User: The target is a thioredoxin domain-containing protein from Eubacteriales.

Target sequence: MRENPLVIALFSDLECNVCLAITPELEVFSEKYKQAKFVTADVEVIKSLVGEYMVFVYPTIIIFAEGKETKRFERVFSMDDIEASIDRYHSLIFE

Starting minibinder: QKPKLYLTIKIFNGDESVIVPFADPDDPEEAVKELAEEVSEEDDEDQEIIVLLIRYLLRKFRQ

Predicted starting complex, target first:
């Protein structure tokens, strides 16, 4: 069942101050692109696991179209570029 | 032991945050099974998103 053909995900952790600045802008986009789903995922590690098993880059924004990762933005990006990509996939999927 | 991961997932313009614990990062397949049981009580749209994010993170573990 595919209830969510367009998903925009922000991956962050507890220490990502840049992610705090991005979240309100994504919230504004979610009001504009109501057919898309916008989510944040905060990864919390209680032990020192991340340093050995996972190298996460924060902030990371991923666009999933039809359940597939189609676009990824890591570390440094403009919110204008993010919105342009969202708008393009939104038009392709819903218009 | 084995450390635990928590995912706090918030869906904008939707409902509440969902906290999804991983059982064991050293065994990602078991973590998916445990999380699938936990998300089975969410509505269909939220379940789909949560599974999508979990699968993405598990691929990161396996790389």
């Amino acid at each position: 069942m595919r209830e969510n053909p367009l998903v925009i995900a922000l991956f962050s952790d507890l220490e990502c101050n840049v992610c705090l600045a991005i979240t309100p802008e994504l919230e504004v986009f979610s009001e504009k692109y109501k057919q898309a789903k916008f989510v944040t995922a905060d990864v919390e590690v209680i032990k020192s696991l991340v340093g050995e098993y996972m190298v996460f880059v924060y902030p990371t924004i991923i666009i999933f179209a039809e359940g597939k990762e189609t676009k990824r933005f890591e570390r440094v990006f403009s919110m204008d570029d993010i919105e342009a990509s969202i708008d393009r996939y939104h038009s392709l999927i819903f218009e | 032991q084995k450390p635990k991961l928590y995912l706090t997932i918030k869906i904008f313009n939707g409902d509440e945050s969902v906290i999804v614990p991983f059982a064991d990062p050293d065994d990602p397949e078991e973590a998916v099974k445990e999380l699938a049981e936990e998300v089975s009580e969410e509505d269909d749209e939220d379940q789909e998103i949560i599974v999508l994010l979990i699968r993405y993170l598990l691929r990161k573990f396996r790389q």

Advisor: All structures and outcomes here are predictions, not experimental measurements.

User: Binder F61, on helix 2, rests against target M54. Is F61R predicted to bind better than the reference, meaning the best design so far?

Advisor: No, they are predicted to be on par, so the starting design remains the reference. R61 and binder D24 now touch target Y53, which may offset the lost M54 contact.

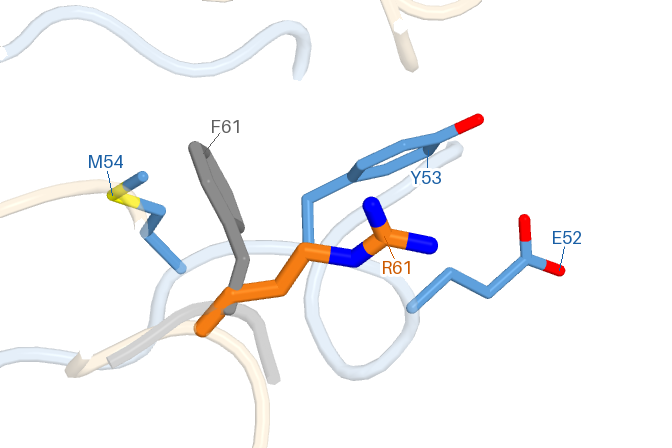
F61R beside target E52, Y53 and M54, with the old side chain gray, the new one orange and target residues blue. These views use one predicted model apiece and draw its polar contacts as dashes; the text follows the consensus of the predictions, so the two can differ.

User: Binder P25 has no steady contact, L57 touches target F11, V43 and F56, and F61 touches target M54. Is P25R/L57D/F61L deleterious?

Advisor: Yes, severely so in the prediction. No reliable bound arrangement emerges. Burying a charged aspartate among hydrophobic residues is a plausible cause, though no swap is isolated.

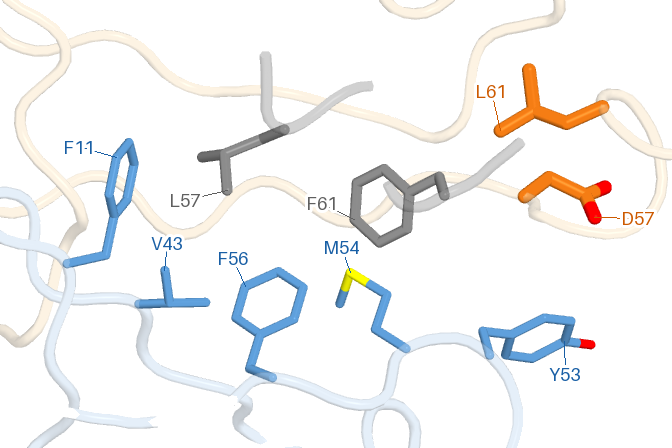
F61L and L57D, overlaid on the reference pose, near target F11, V43, M54 and F56.

User: Binder F12, in a loop, lies against target T23, L26, E27, S30, F38 and T40. Does F12V weaken or strengthen the modelled grip?

Advisor: Neither, the modelled grip is essentially unchanged. Valine touches target E27, F38 and V39 and keeps the backbone hydrogen bond to F38, suggesting that the ring is dispensable.

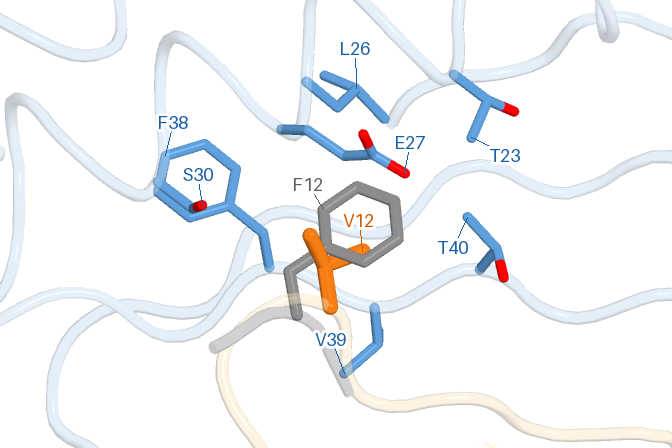
F12V among target L26, E27, F38 and V39.

User: Binder L7 touches target V43, D26 has no steady partner, and E48 lies along target M1 to N4, making several hydrogen bonds. Is L7Y/D26E/E48L an improvement?

Advisor: No, it is predicted to be a poorer binder, and its placement is uncertain. Leucine cannot make glutamate's side-chain hydrogen bonds, which may contribute, as may the added bulk at position 7.

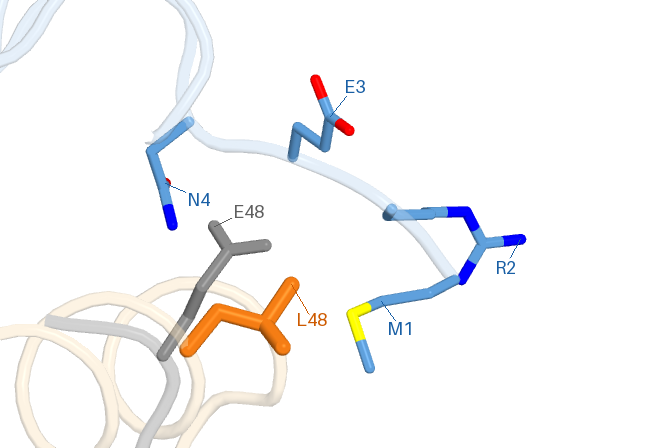
E48L beside target M1, R2, E3 and N4.

User: Binder N13 grazes the target, Y56 contacts target F11, I62 and F64 and hydrogen-bonds to R72, and binder K60 meets target F56 near R72. Is N13Q/Y56M/K60W harmful?

Advisor: No, it is predicted to be neutral. Q13 stays peripheral, M56 keeps the three hydrophobic partners, and W60 still meets target F56. Removing charge repulsion with R72 might balance the lost hydrogen bond.

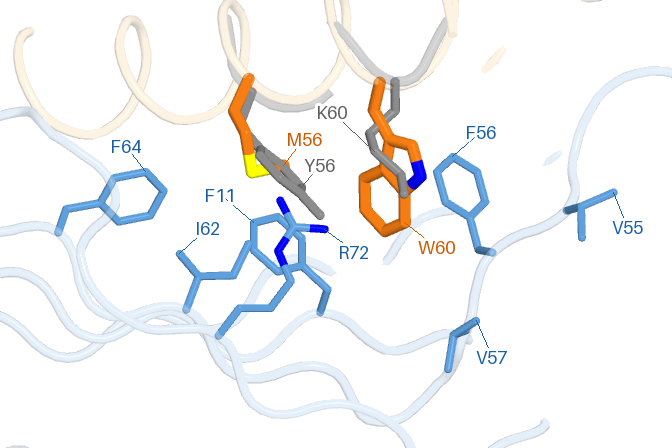
Y56M and K60W near target F11, F56, I62, F64 and R72.

User: Binder F12 sits by target L26 and F38, I49 touches target N4, K37 and V39, and R55 has no steady contact. What does F12Y/I49Y/R55L do to the grip?

Advisor: It greatly weakens the predicted grip, leaving no dependable pose. Either tyrosine might crowd its site, but the cause is unresolved.

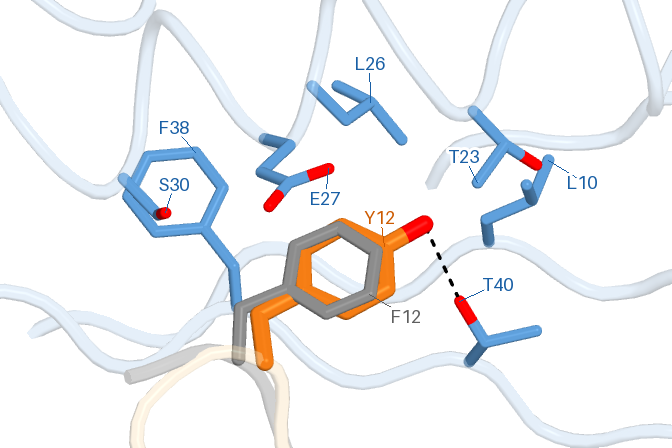
F12Y among target T23, L26, E27, S30 and F38.

User: Binder L57, on helix 2, contacts target F11, V43 and F56. Is L57V expected to bind better?

Advisor: Yes, it is predicted to be the better binder and becomes the reference. Valine keeps only F56 of those partners. A smaller hydrophobic side chain may let the helix settle more comfortably, though the contacts alone do not explain the gain.

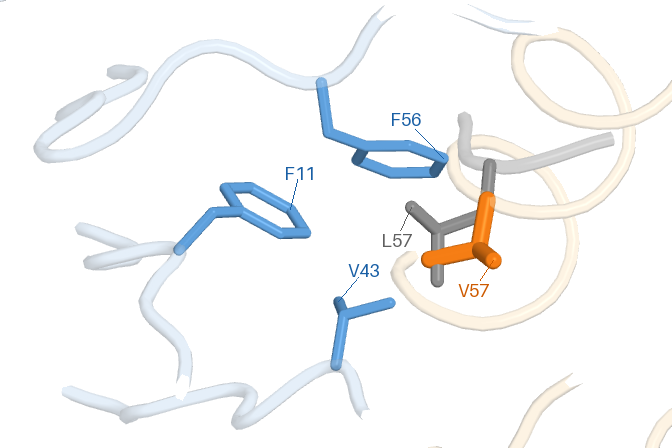
L57V beside target F11, V43 and F56.

User: Binder K10 pairs backbones with target T40, I11 touches target V39, and K60 touches target F56. Is K10R/I11V/K60V deleterious?

Advisor: Yes, it is predicted to be deleterious. Those contacts persist, and R10 adds a salt bridge to target D42. The shorter valines may pack less fully, outweighing that addition.

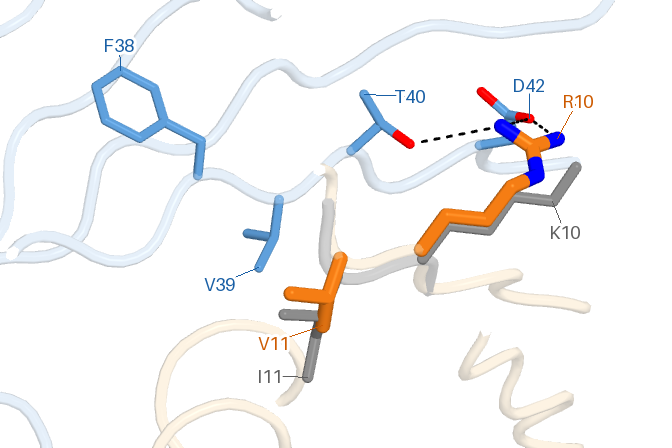
K10R and I11V along target F38, V39, T40 and D42.

User: Binder I9 and N13 only brush target T40 and S30, respectively, while F61 meets target M54. Does I9E/N13G/F61M loosen or tighten the computed hold?

Advisor: It loosens the computed hold drastically, and no trustworthy complex forms. A new charge on the pairing strand or a more flexible loop could be responsible, but the effects cannot be separated.

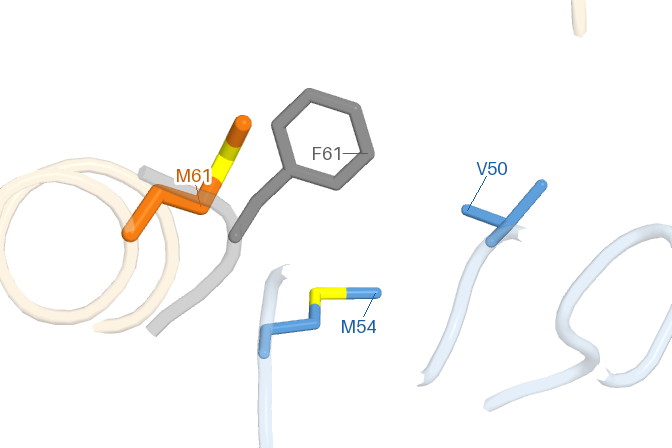
F61M, overlaid on the reference pose, near target V50 and M54.

User: Binder L7, on strand 1, now touches target A41. Does L7F beat the reference?

Advisor: No, it is predicted to bind less well. The ring touches target V43 instead, and may be too bulky for this spot beside the paired strands.

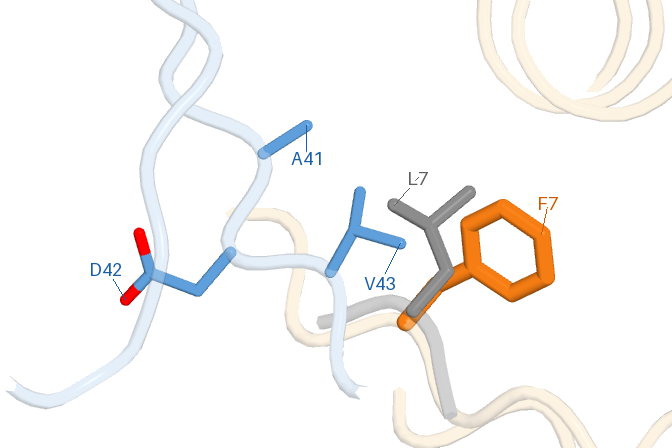
L7F beside target A41, D42 and V43.

User: Binder I11, on the same strand, leans on target V39. Is I11V alone detrimental?

Advisor: Yes, predicted binding suffers. Valine still reaches V39, but with one carbon fewer it probably fills the space less well. This could also account for some of the loss with K10R/I11V/K60V.

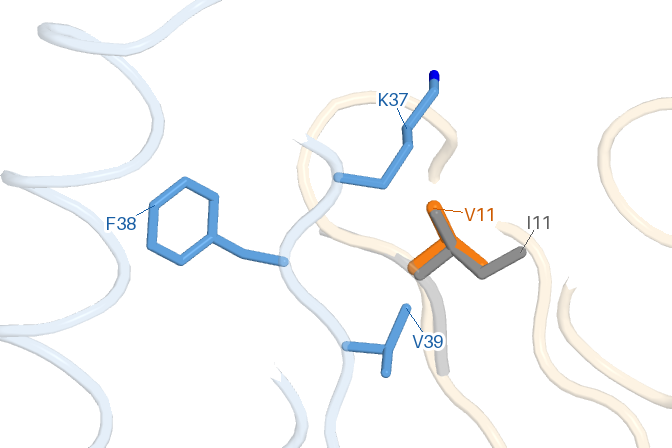
I11V beside target K37, F38 and V39.

User: Binder E45 forms a salt bridge with target K37 near E3, L52 touches target M1, V7, F64 and G67, and Q63 grazes target Y53. Does E45K/L52H/Q63N shift the grip either way?

Advisor: No, the predicted grip is about the same. K45 loses both the salt bridge and the repulsion from E3, while H52 gives up V7 but hydrogen-bonds to the G67 backbone. These trades may cancel. N63 has no steady contact.

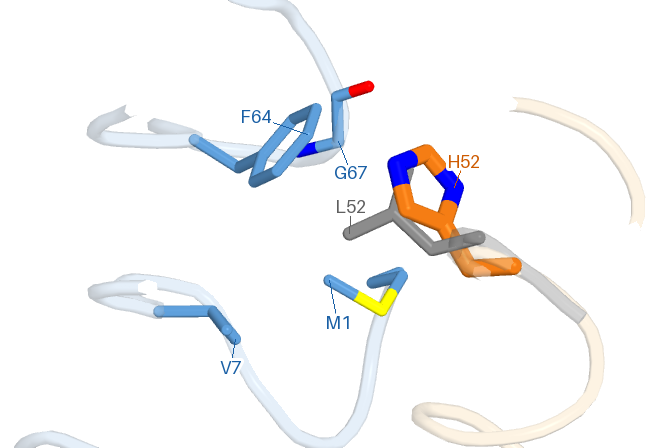
L52H among target M1, V7, F64 and G67.

User: Binder L5, on strand 1, touches target V45, N13 brushes target S30, and E45 sits against target E3 and K37. Is L5Y/N13D/E45Q predicted to be a better binder?

Advisor: Yes, it is predicted to be far better, and becomes the reference, with L57V retained. Y5 spans target V43, V45, Y53 and M54 and hydrogen-bonds to the M54 backbone, while binder K4 gains contacts with target E52 and Y53. Q45 loses the salt bridge but escapes repulsion from E3 and adds a hydrogen bond to target N4. D13 has no lasting contact. The tyrosine and glutamine both plausibly help, but neither is tested alone.

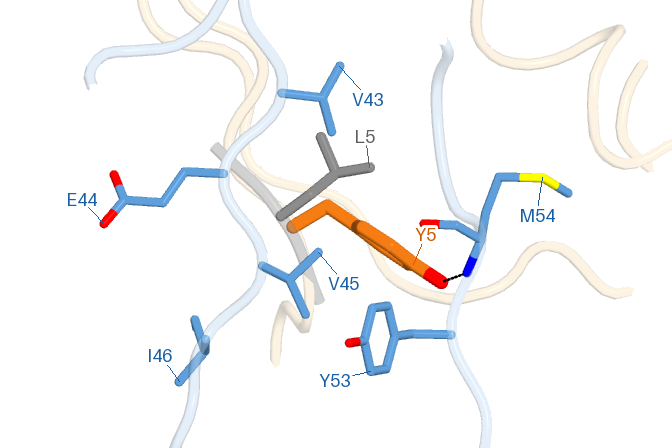
L5Y among target V43, V45, Y53 and M54.

User: Binder I9 skims the target, K10 pairs with target T40, and L52 covers target V7, F64 and G67. Is I9V/K10Y/L52T damaging?

Advisor: Yes, it is predicted to be very damaging. V9 stays marginal and Y10 keeps the pairing, but T52 reaches only F64, and binder K4 and Y5 lose contacts. Small, polar threonine may cover the patch poorly, though the strand swaps could also matter.

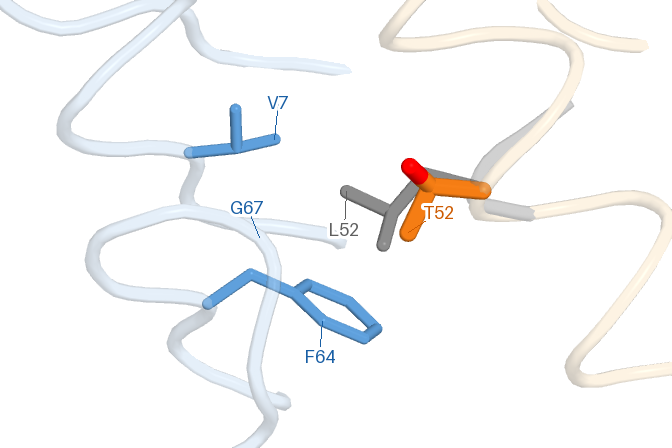
L52T beside target V7, F64 and G67.

User: Binder Y6 pairs with target E44 and touches I46, binder V20 has no steady partner, and L53 meets target V39. How does Y6R/V20T/L53V affect the hold?

Advisor: The predicted hold is much weaker. R6 exchanges I46 packing for a salt bridge with E44, V53 touches target F11 and V39, and T20 remains unengaged. Binder K4 and Y5 lose hydrogen bonds to target E52 and M54. The salt bridge apparently cannot repay these losses.

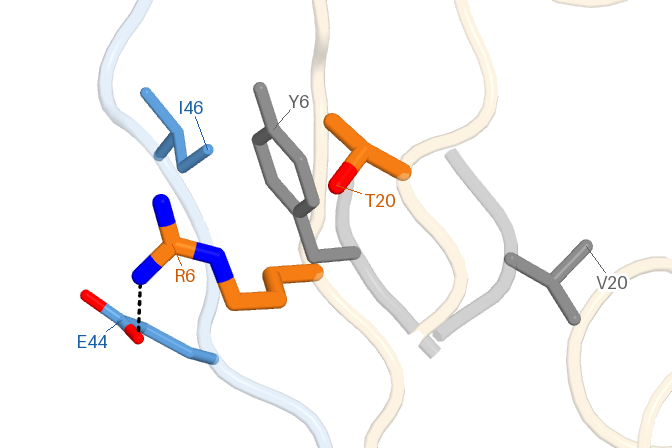
Y6R and V20T with target E44 and I46.

User: Binder K4 contacts target I46, L49, E52 and Y53, I49 touches target N4, K37 and V39, and Y56 meets target F11, I62 and F64. Does K4L/I49A/Y56F improve on the reference?

Advisor: No, it is predicted to be a far poorer binder. The phenylalanine keeps tyrosine's partners, but L4 retains only I46, and A49 scarcely reaches the target. The losses at positions 4 and 49 seem the likelier causes.

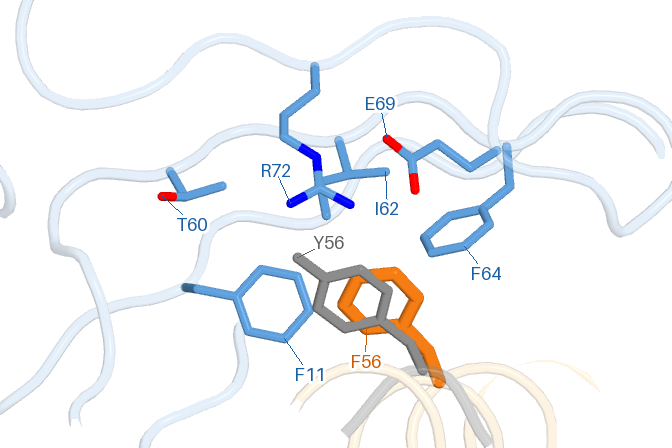
Y56F among target F11, I62, F64 and R72.

User: Binder I49, on helix 2, sits against target N4, K37 and V39. Is I49V deleterious?

Advisor: No, this mutant is computed to be neutral, so I49 stays. Valine keeps those partners and adds target V7, suggesting that a smaller branched side chain suffices.

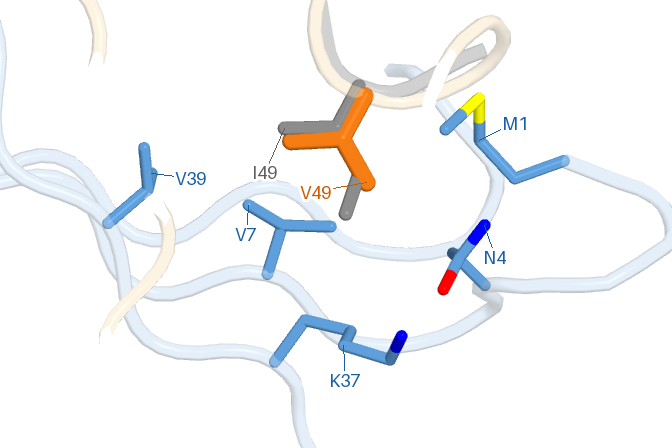
I49V among target N4, V7, K37 and V39.

User: Binder K60 lies on target M54 and F56, near the like-charged R72. Does K60V weaken or strengthen the modelled grip?

Advisor: It weakens the modelled grip. Valine keeps both packing partners and removes the repulsion, but binder K4 and Y5 lose contact with target Y53. A long side chain may help seat this end of the interface, which would fit the earlier tolerance of tryptophan.

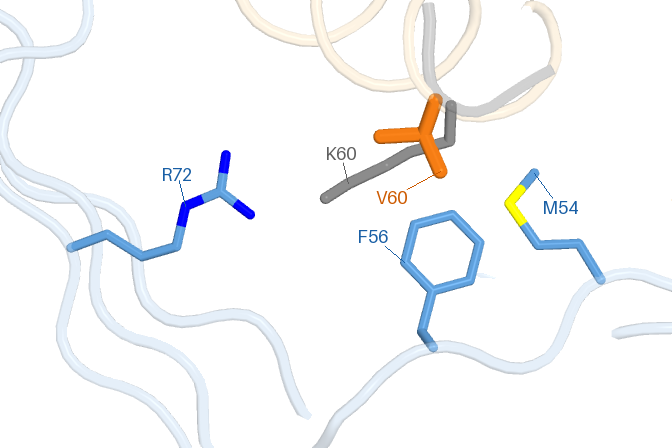
K60V beside target M54, F56 and R72.

User: Binder T8 pairs with target D42, L53 touches target V39, and V57 touches target V43 and F56. Is T8N/L53P/V57L harmful?

Advisor: Yes, predicted binding falls sharply, with no reliable placement. Proline probably disrupts helix 2, and V57L undoes an earlier gain, though their shares are unknown.

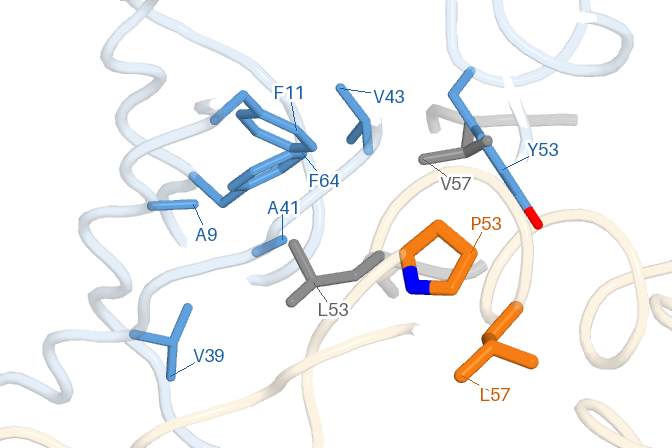
L53P and V57L near target F11, V39, V43 and F64.

User: Which design is best overall, and what does this target want?

Advisor: The best carries L5Y/N13D/E45Q/L57V and is predicted to bind far better than the start, with a confidently modelled interface.

Final sequence: QKPKYYLTIKIFDGDESVIVPFADPDDPEEAVKELAEEVSEEDDQDQEIIVLLIRYVLRKFRQ

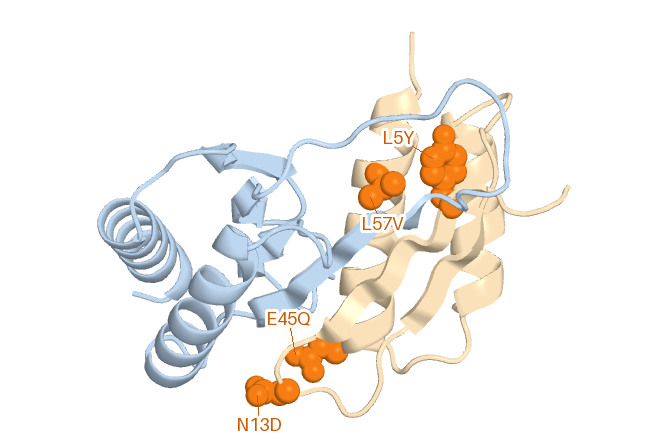
The final complex, with the target pale blue, the binder pale orange and side chains that differ from the start as orange spheres.

The predictions favor a binder that pairs its backbone with target F38 to I46 through positions 4, 6, 8, 10 and 12. Along that stretch, they prefer leucine to phenylalanine at 7 and isoleucine to valine at 11, while 12 accepts phenylalanine or valine. Combined swaps suggest keeping tyrosine at 5 for packing and a hydrogen bond to target M54, flanked by binder K4 and Y6.

On helix 2, they favor valine at 57 against target V43 and F56, lysine over valine at 60, and isoleucine or valine at 49, while 61 tolerates arginine. Less directly, they support polar Q45 and E48 near the target's N-terminus and sizeable side chains at 52 and 56 over target F64.

The changes to avoid, judging from combined swaps, are a charge at 57, proline within the helix, and side chains as small as alanine at 49 or threonine at 52. An added salt bridge is no guarantee of better predicted binding when packing is given up.